Scientist: The target is the DUF4840 domain-containing protein from Myroides marinus: MNKVIRTKSFMLLFSLVGISFASCSSDDNSNMPVNEPVTLEEINGAYTGKAKIGQGNVVNEVNAAFLVKENVLSFEEFPIKEIVGSVIEDKSKVDETVAKIGKVEYKIDFKATLNNTKTAVIFDFTPKALELNVPEGEAVKKVVANVVAPVQGAFVKQGISVLSFQVDVDKVTVDGTEKGEFVKIKYVFHPFAKKSK

The starting nanobody, numbered sequentially like the target, is: QVQLQESGGGLVQAGGSLRLSCAASGNIFSINDSGWYRQAPGKEREFVAGITRTGVPIYADSVKGRFTISRDNAKNTVYLQMNSLKPEDTAVYYCAVLRDLFLRFFDDFLYWGQGTQVTVSS

Computed backbone of the complex, before any changes:
């Protein structure tokens, strides 16, 4: 069953991991795009990009940034809109509730290894739960979001250095009670460009 | 019109190995991302392994360390080497092509194969 519904958006920005051009040298067997050699140390630094966040049929994009240092990926401001929207009763209040909560720091431990050809760094993330205090009316709800990393992430270099990874929130608890019928939130950070010094 | 044909499935005892192949009728793996998905009866189709157009492999947690994806652009073929097979690996395995492996939840797939059955007996 082959269905092609949408293949066009602004594709240059969305495929930096795996972008190629066959402009180099010889022909025929050099059609294949290649990534530049990388080292483990090159992953360290600040990254920016747009996160794509899916929940059910709803997709949002947000600008985000994180720092990679000492085997930790750190957000100063993790996107929480979808978590808040999943736990408050009045959905018209999501944006103002996010603003009341303010910046939410979040750190993700990882192990990083070079691939066999030393053209990518592969990430195995070990995320911990994300805890929030979510105001609604006179109450403040203690929300615990269970975060998982269902697939490996990758760092590659092709002119610019980019890091791409995914985490999901697959469960939330509110004041110690698991929310029923929670719709999984998928966070795709791809591509995130490493900032120049 | 591109066609994908999987082969290499079959019956194997737990702990055994199989190698799946996905041959394309055209030159699509050098300009697209590709991967393997699987679906057991009564379950949702799930990602197994993918390889970017530049040759970077990524794996689902459930198979990393046991499965290896690779690609031969000259033969227009993507492979899945499956080692240390377990009964829970029993499923129909599908080859798939998409523009961007990291956007697999948001974008539609370009092509799917017909699937090949893998059965792992205890």
């Amino acid at each position: 069953m082959n269905k092609v519904i949408r293949t066009k958006s602004f594709m240059l920005l969305f495929s930096l991991v795996g972008i190629s051009f066959a402009s180099c040298s010889s022909d025929d067997n050099s059609n294949m795009p290649v990534n530049e050699p990388v080292t483990l140390e090159e992953i360290n630094g600040a990254y920016t990009g747009k996160a794509k966040i899916g929940q059910g049929n709803v997709v949002n994009e947000v600008n985000a940034a994180f720092l990679v240092k000492e085997n930790v990926l750190s957000f100063e401001e993790f996107p929480i809109k979808e978590i808040v929207g999943s736990v408050i009763e009045d959905k018209s209040k999501v944006d103002e509730t996010v603003a009341k909560i303010g910046k939410v720091e979040y750190k993700i431990d990882f192990k990083a290894t070079l691939n066999n050809t030393k053209t990518a760094v592969i990430f195995d993330f070990t995320p911990k739960a994300l805890e929030l205090n979510v105001p609604e009316g006179e109450a403040v709800k203690k929300v615990v979001a269970n975060v998982v990393a269902p697939v490996q992430g990758a760092f590659v270099k092709q002119g610019i250095s980019v890091l791409s990874f995914q985490v999901d929130v697959d469960k939330v608890t509110v004041d110690g009670t698991e929310k029923g019928e929670f719709v999984k939130i998928k966070y795709v950070f791809h591509p995130f460009a490493k900032k120049s010094k | 019109q591109v066609q994908l044909q999987e082969s290499g499935g079959g019956l194997v005892q737990a702990g055994g190995s199989l190698r799946l192949s996905c041959a394309a009728s055209g030159n699509i793996f050098s300009i697209n991302d590709s991967g393997w998905y699987r679906q057991a009866p009564g379950k949702e189709r799930e990602f197994v392994a993918g390889i970017t157009r530049t040759g970077v492999p990524i794996y689902a947690d459930s198979v990393k360390g046991r499965f290896t994806i690779s690609r031969d652009n000259a033969k227009n073929t993507v492979y899945l080497q499956m080692n240390s097979l377990k009964p829970e690996d029993t499923a129909v395995y599908y080859c798939a092509v998409l523009r961007d492996l990291f956007l697999r939840f948001f974008d539609d797939f370009l092509y799917w194969g017909q699937g090949t059955q893998v059965t792992v007996s205890s």

Colleague: All structures and binding outcomes here come from computational prediction, not measurement.

Scientist: Should T54R, in the binder's CDR2, be avoided?

Colleague: Yes, predicted binding drops. Threonine packs against the target's N35 and hydrogen-bonds to it. Arginine keeps the packing but makes its hydrogen bond to target Q158 instead, and the binder shifts. Binder I58 picks up target V151, yet a short polar side chain seems to suit this spot better.

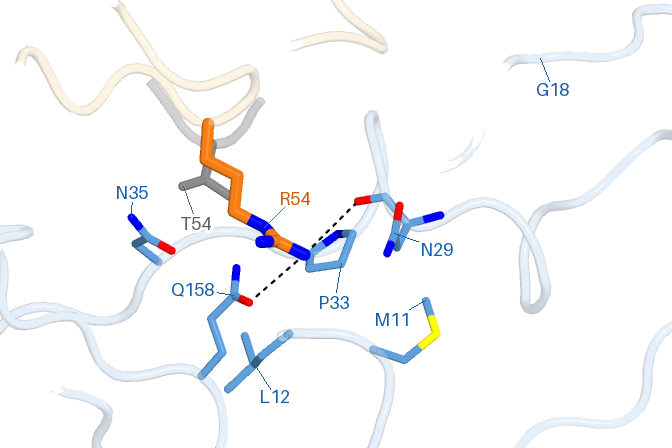
T54R near target N35 and Q158, with the old side chain in gray, the new one in orange and target residues in blue. Here and below, any dashes link polar atoms that lie close in one sampled model; the discussion ignores those that don't recur across predictions.

Scientist: If you tried D108V in CDR3, what would you anticipate for binding?

Colleague: A predicted decline. Aspartate only grazes the target's R6, and valine has no consistent partner. The binder moves and gains some packing on target Q152 and D124. Losing a negative charge near an arginine might matter, but so faint a contact explains little.

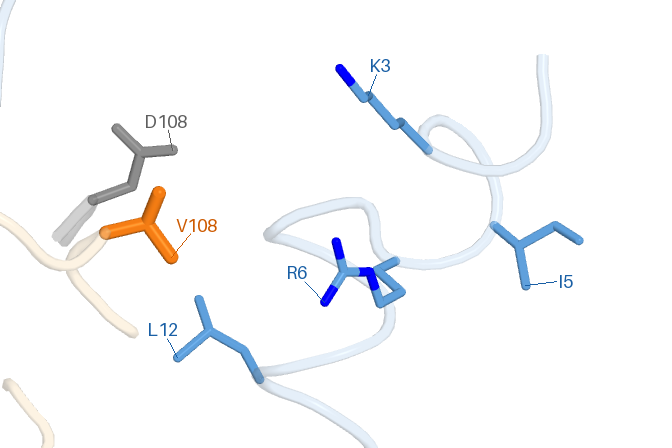
D108V with target K3, I5, R6 and L12.

Scientist: How would you categorise D100N, also in CDR3: affinity-enhancing, reducing or neutral?

Colleague: Neutral, as modelled. Despite a shift in pose, asparagine packs and hydrogen-bonds with the target's H190 just as aspartate does. That suggests polarity and shape matter here more than charge. The working design keeps D100.

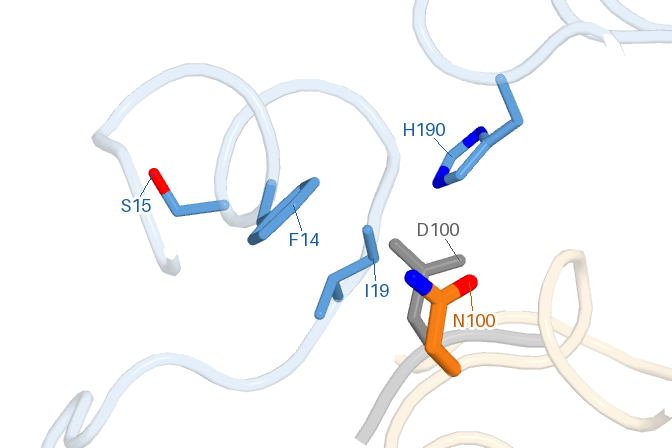
D100N with target H190 and nearby F14, S15 and I19.

Scientist: Rate F105H, further along that loop, as positive, negative or null for affinity.

Colleague: Negative, the prediction says. Phenylalanine lies against the target's Q166 and K186. With histidine the binder adopts another pose, in which this residue meets target V151 instead. The smaller, more polar ring may be a poorer match for the nonpolar stems of those long side chains.

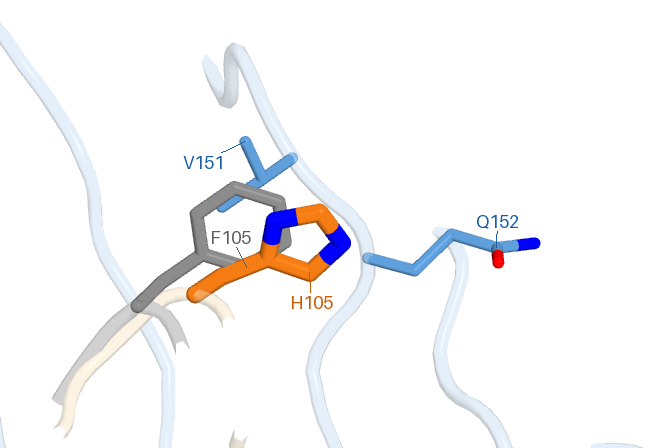
F105H with target V151 and Q152, the old binder laid onto the new pose.

Scientist: Would T54H bind any differently from the working design?

Colleague: Yes, it is predicted to bind far more weakly. Threonine has its hydrogen bond to target N35, whereas the histidine variant cannot be placed reliably, so there are no new contacts to read. Together with arginine, it suggests that larger side chains fit badly here.

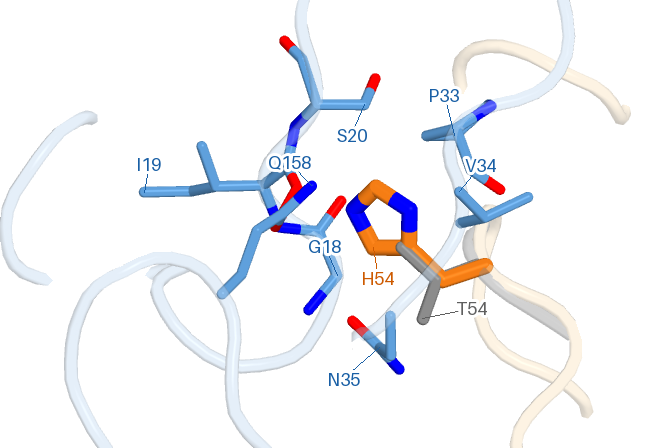
T54H laid onto the earlier design's pose, near target P33, V34, N35 and Q158.

Scientist: Is Y59I, in CDR2, expected to enhance or reduce affinity?

Colleague: It is expected to enhance it, and it joins the working design. Tyrosine bonds to the target's Q152 backbone to backbone. Isoleucine keeps that link, adds another hydrogen bond involving backbone, and packs against Q152. Nearby, binder I58, D61 and K64 gain packing on target V151, P150 and D124, respectively. A branched side chain favors an extended backbone, which may help this stretch lie closer.

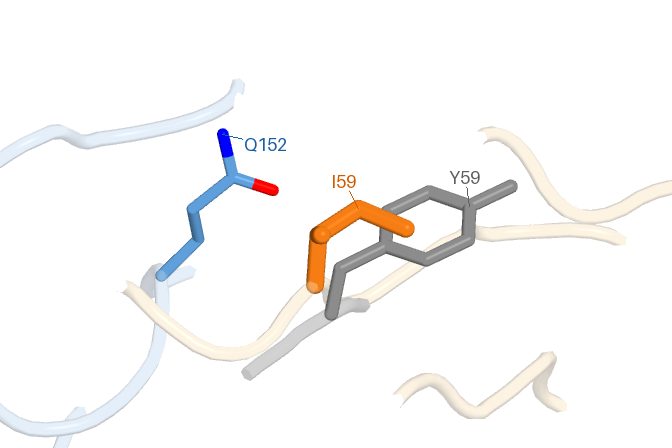
Y59I beside target Q152.

Scientist: Should we avoid F106V in CDR3?

Colleague: Yes, modelled binding falls. The ring covers the target's K52, G54, V59 and V188, while valine merely brushes V59. The pose adjusts: binder L103 reaches K52, and binder F105 leaves Q166 for K52 and V59. Valine is probably too small for this patch, and its neighbors appear not to make up the loss.

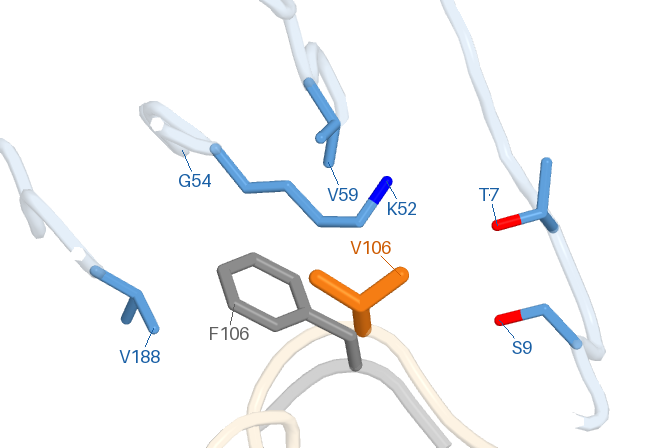
F106V with target K52, G54, V59 and V188.

Scientist: What would you anticipate from L103D, in the same loop?

Colleague: A predicted improvement, so it is carried forward alongside Y59I. Leucine rests on the target's H190, whereas aspartate forms a salt bridge with target K52, a plausible source of the gain. The aromatic contacts also change hands. Binder F105 leaves target Q166 for K52, G54 and V59, while binder F106 lets go of G54 and V188.

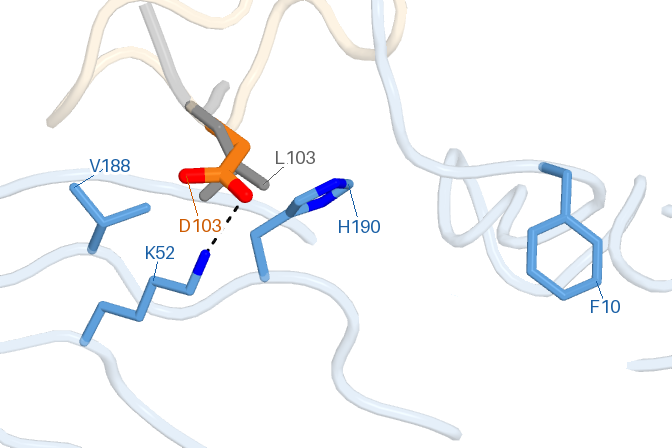
L103D with target K52, V188 and H190.

Scientist: Which category does its neighbor F102K fall into?

Colleague: Strongly affinity-reducing, by prediction. Phenylalanine nestles against the target's L16, S164 and H190, and with lysine no trustworthy binding arrangement emerges. A flexible, charged chain is presumably a poor replacement for a broad hydrophobic ring there.

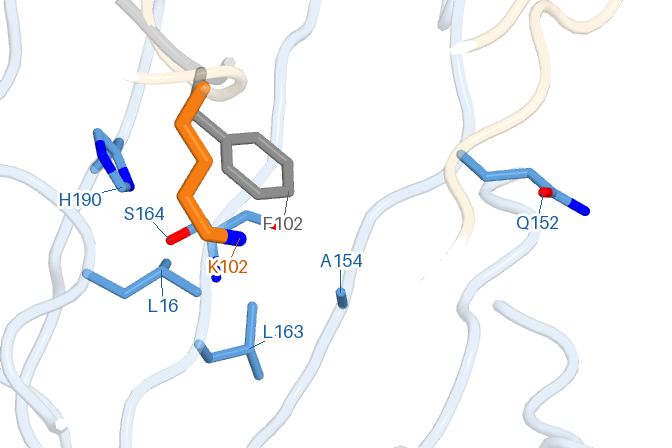
F102K laid onto the earlier design's pose, near target L16, A154, S164 and H190.

Scientist: Is T52W, in CDR2, positive, negative or null?

Colleague: Most likely negative, going by the prediction. The binder's threonine has no lasting contact with the target. Tryptophan reaches target V156, and binder F102 gains target F165, but the pose shifts. The added contacts don't explain the decline, though accommodating so large a ring may disturb the fit.

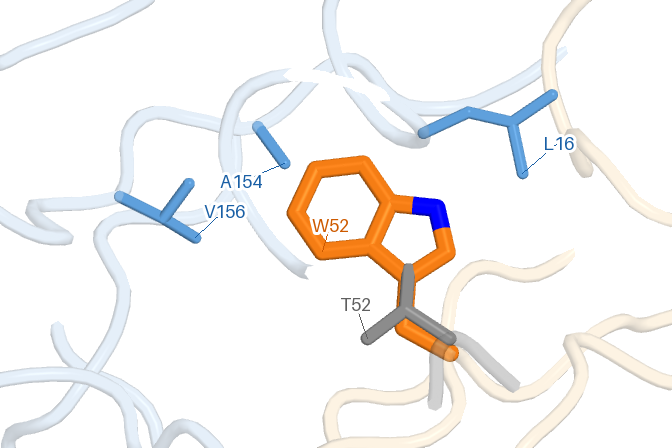
T52W with target L16, A154 and V156.

Scientist: Would L110T, late in CDR3, change how well it binds?

Colleague: Essentially no, as computed. Leucine has no stable partner in the working design, and threonine only skims the target's K3. The pose moves, giving binder R104 a backbone hydrogen bond to target K186 and packing on V188, without a net benefit. Position 110 looks peripheral, and leucine stays.

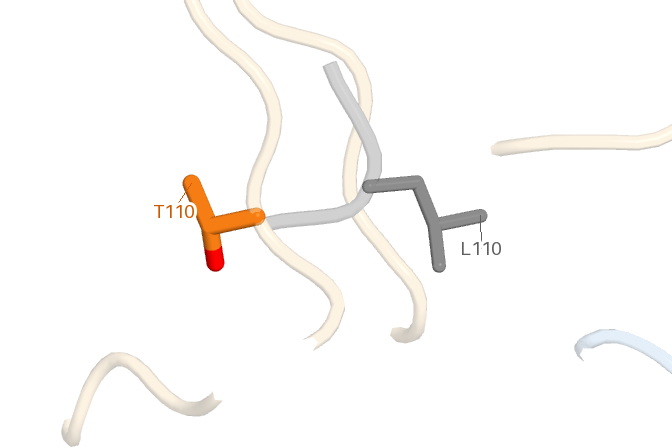
L110T with the old binder laid onto the new pose, and no target residue close enough to draw.

Scientist: Is R104L, in the middle of CDR3, expected to raise or lower affinity?

Colleague: It is expected to lower it. Arginine hydrogen-bonds to the target's Q166, while leucine makes only glancing contact with Q166 and V151. Leucine is shorter and has no polar tip, so the lost bond is a likely cause.

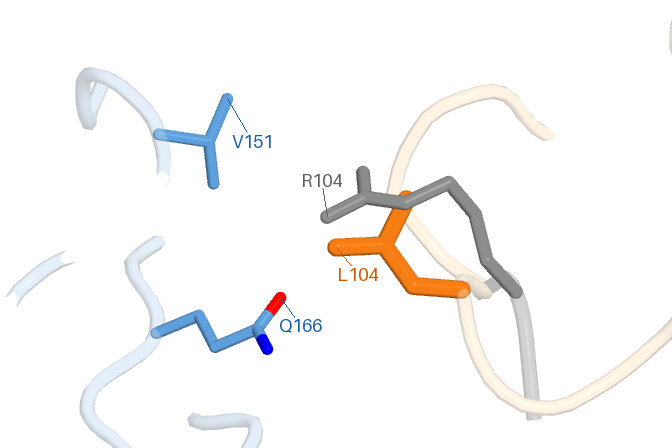
R104L with target V151 and Q166.

Scientist: Should P57A, in CDR2, be avoided?

Colleague: No, it boosts predicted binding and enters the working design. Locally little changes: proline grazes the target's I122, and alanine grazes I122 and Q152. The gains appear in CDR3, where F102 packs on target A154, and R104 packs on target Q166 and makes a backbone hydrogen bond to K186. Removing proline's backbone constraint may let the binder settle better, though the contacts don't establish that.

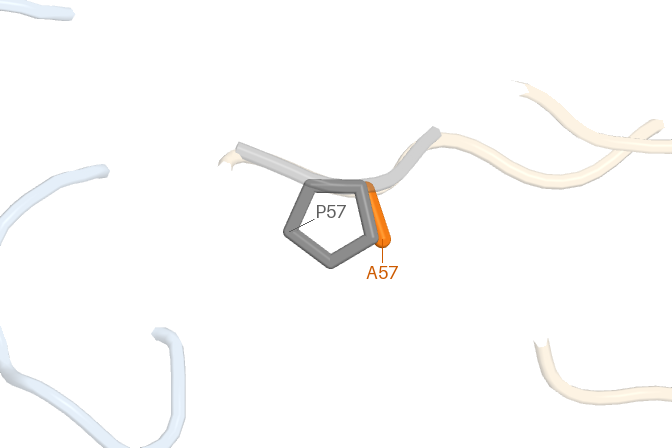
P57A, with no target residue close enough to draw.

Scientist: And what would you anticipate from I58V next door?

Colleague: Essentially no predicted change. Both side chains pack against the target's V151 and Q152. Valine keeps the branched hydrophobic shape, so isoleucine's extra carbon seems dispensable. The working design retains isoleucine.

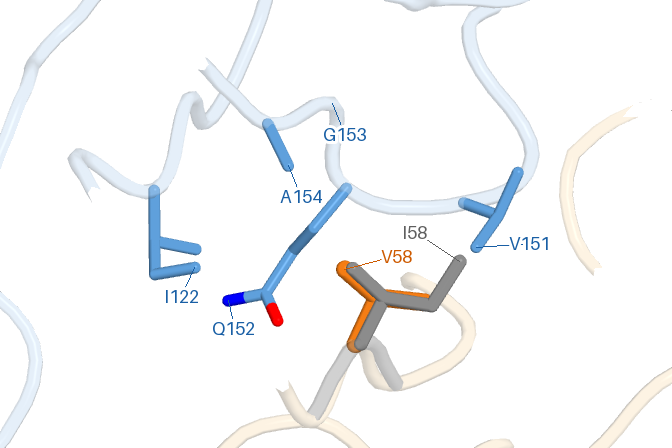
I58V with target V151, Q152 and their neighbors.

Scientist: How would you categorise F106Y in CDR3?

Colleague: Affinity-neutral in the prediction, so phenylalanine stays. The pose shifts, but neither ring holds a consistent target contact. Binder F105 now covers the patch that F106 occupied when valine was tried, which may be why an added hydroxyl matters so little.

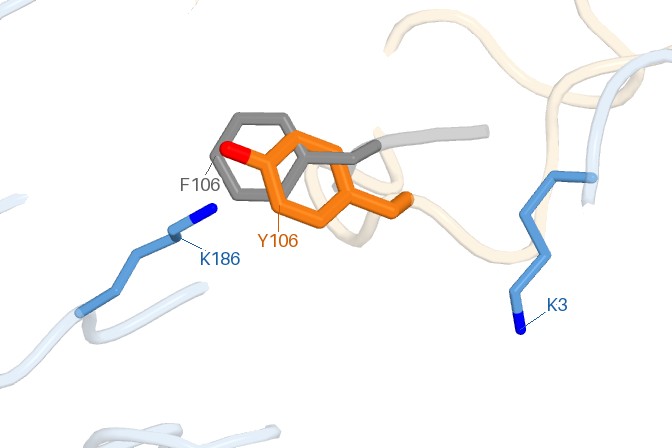
F106Y with target K3 and K186.

Scientist: How do you rate I58Y in CDR2?

Colleague: Strongly negative for predicted affinity. Isoleucine sits on the target's V151 and Q152, but tyrosine lands on G153 and A154, and the binder shifts. In CDR3, F102 loses target A154, and R104 loses both its packing on Q166 and its backbone bond to K186. Since valine is tolerated, the ring is probably too bulky.

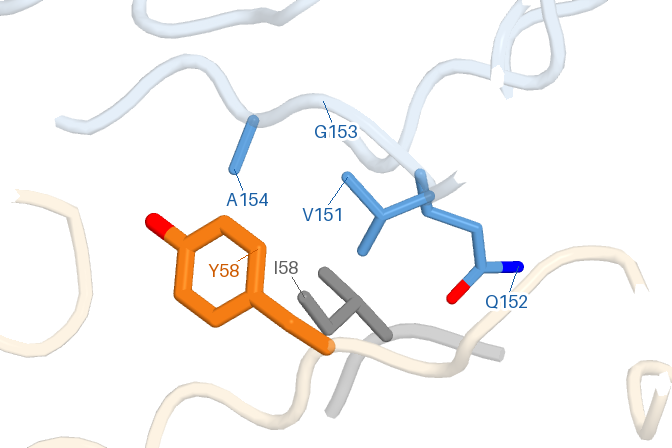
I58Y with target V151, Q152, G153 and A154.

Scientist: Which design comes out best overall?

Colleague: The one carrying the substitutions P57A+Y59I+L103D. It is predicted to bind far better than the start, with a confidently modelled interface. Its sequence is: QVQLQESGGGLVQAGGSLRLSCAASGNIFSINDSGWYRQAPGKEREFVAGITRTGVAIIADSVKGRFTISRDNAKNTVYLQMNSLKPEDTAVYYCAVLRDLFDRFFDDFLYWGQGTQVTVSS

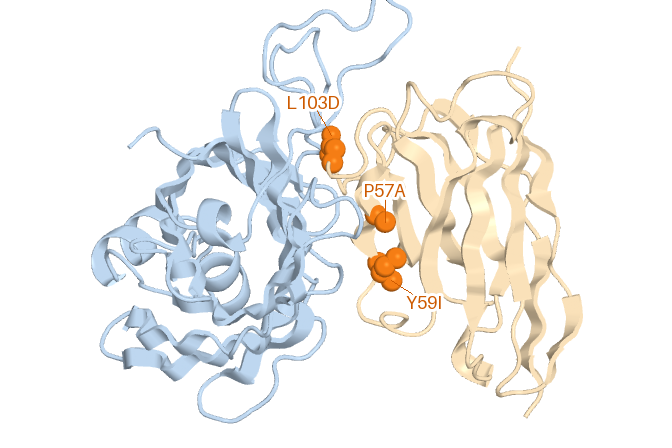
The whole final complex, with the target in pale blue, the binder in pale orange and side chains that differ from the start as orange spheres.

Scientist: So what does this target want from a binder?

Colleague: The predictions favor two main areas of contact. In one, CDR2 and the adjoining framework run along target P150 to Q152. That stretch suits a compact, branched hydrophobic residue at binder position 58, isoleucine over tyrosine at 59, and alanine over proline at 57. Binder I59 and D61 supply backbone hydrogen bonds, and K64 forms a salt bridge with target D124. Separately, the small, polar binder T54 pairs with target N35.

In the other, CDR3 mixes rings with polar groups. The predictions favor aspartate or asparagine at binder position 100 for target H190, and phenylalanine at 102 against A154, S164 and H190. They also favor aspartate at 103 for target K52, arginine at 104 beside Q166, and phenylalanine at 105 over K52 to G54, V59, K186 and V188. Binder positions 106 and 110 end up without steady contacts and tolerate tyrosine and threonine, respectively, although valine at 106 is predicted to hurt while that residue is still engaged.

The predictions argue most strongly against histidine at binder position 54, tyrosine at 58 and lysine at 102. They also disfavor bulk at 52, arginine at 54, leucine at 104, histidine at 105 and valine at 108.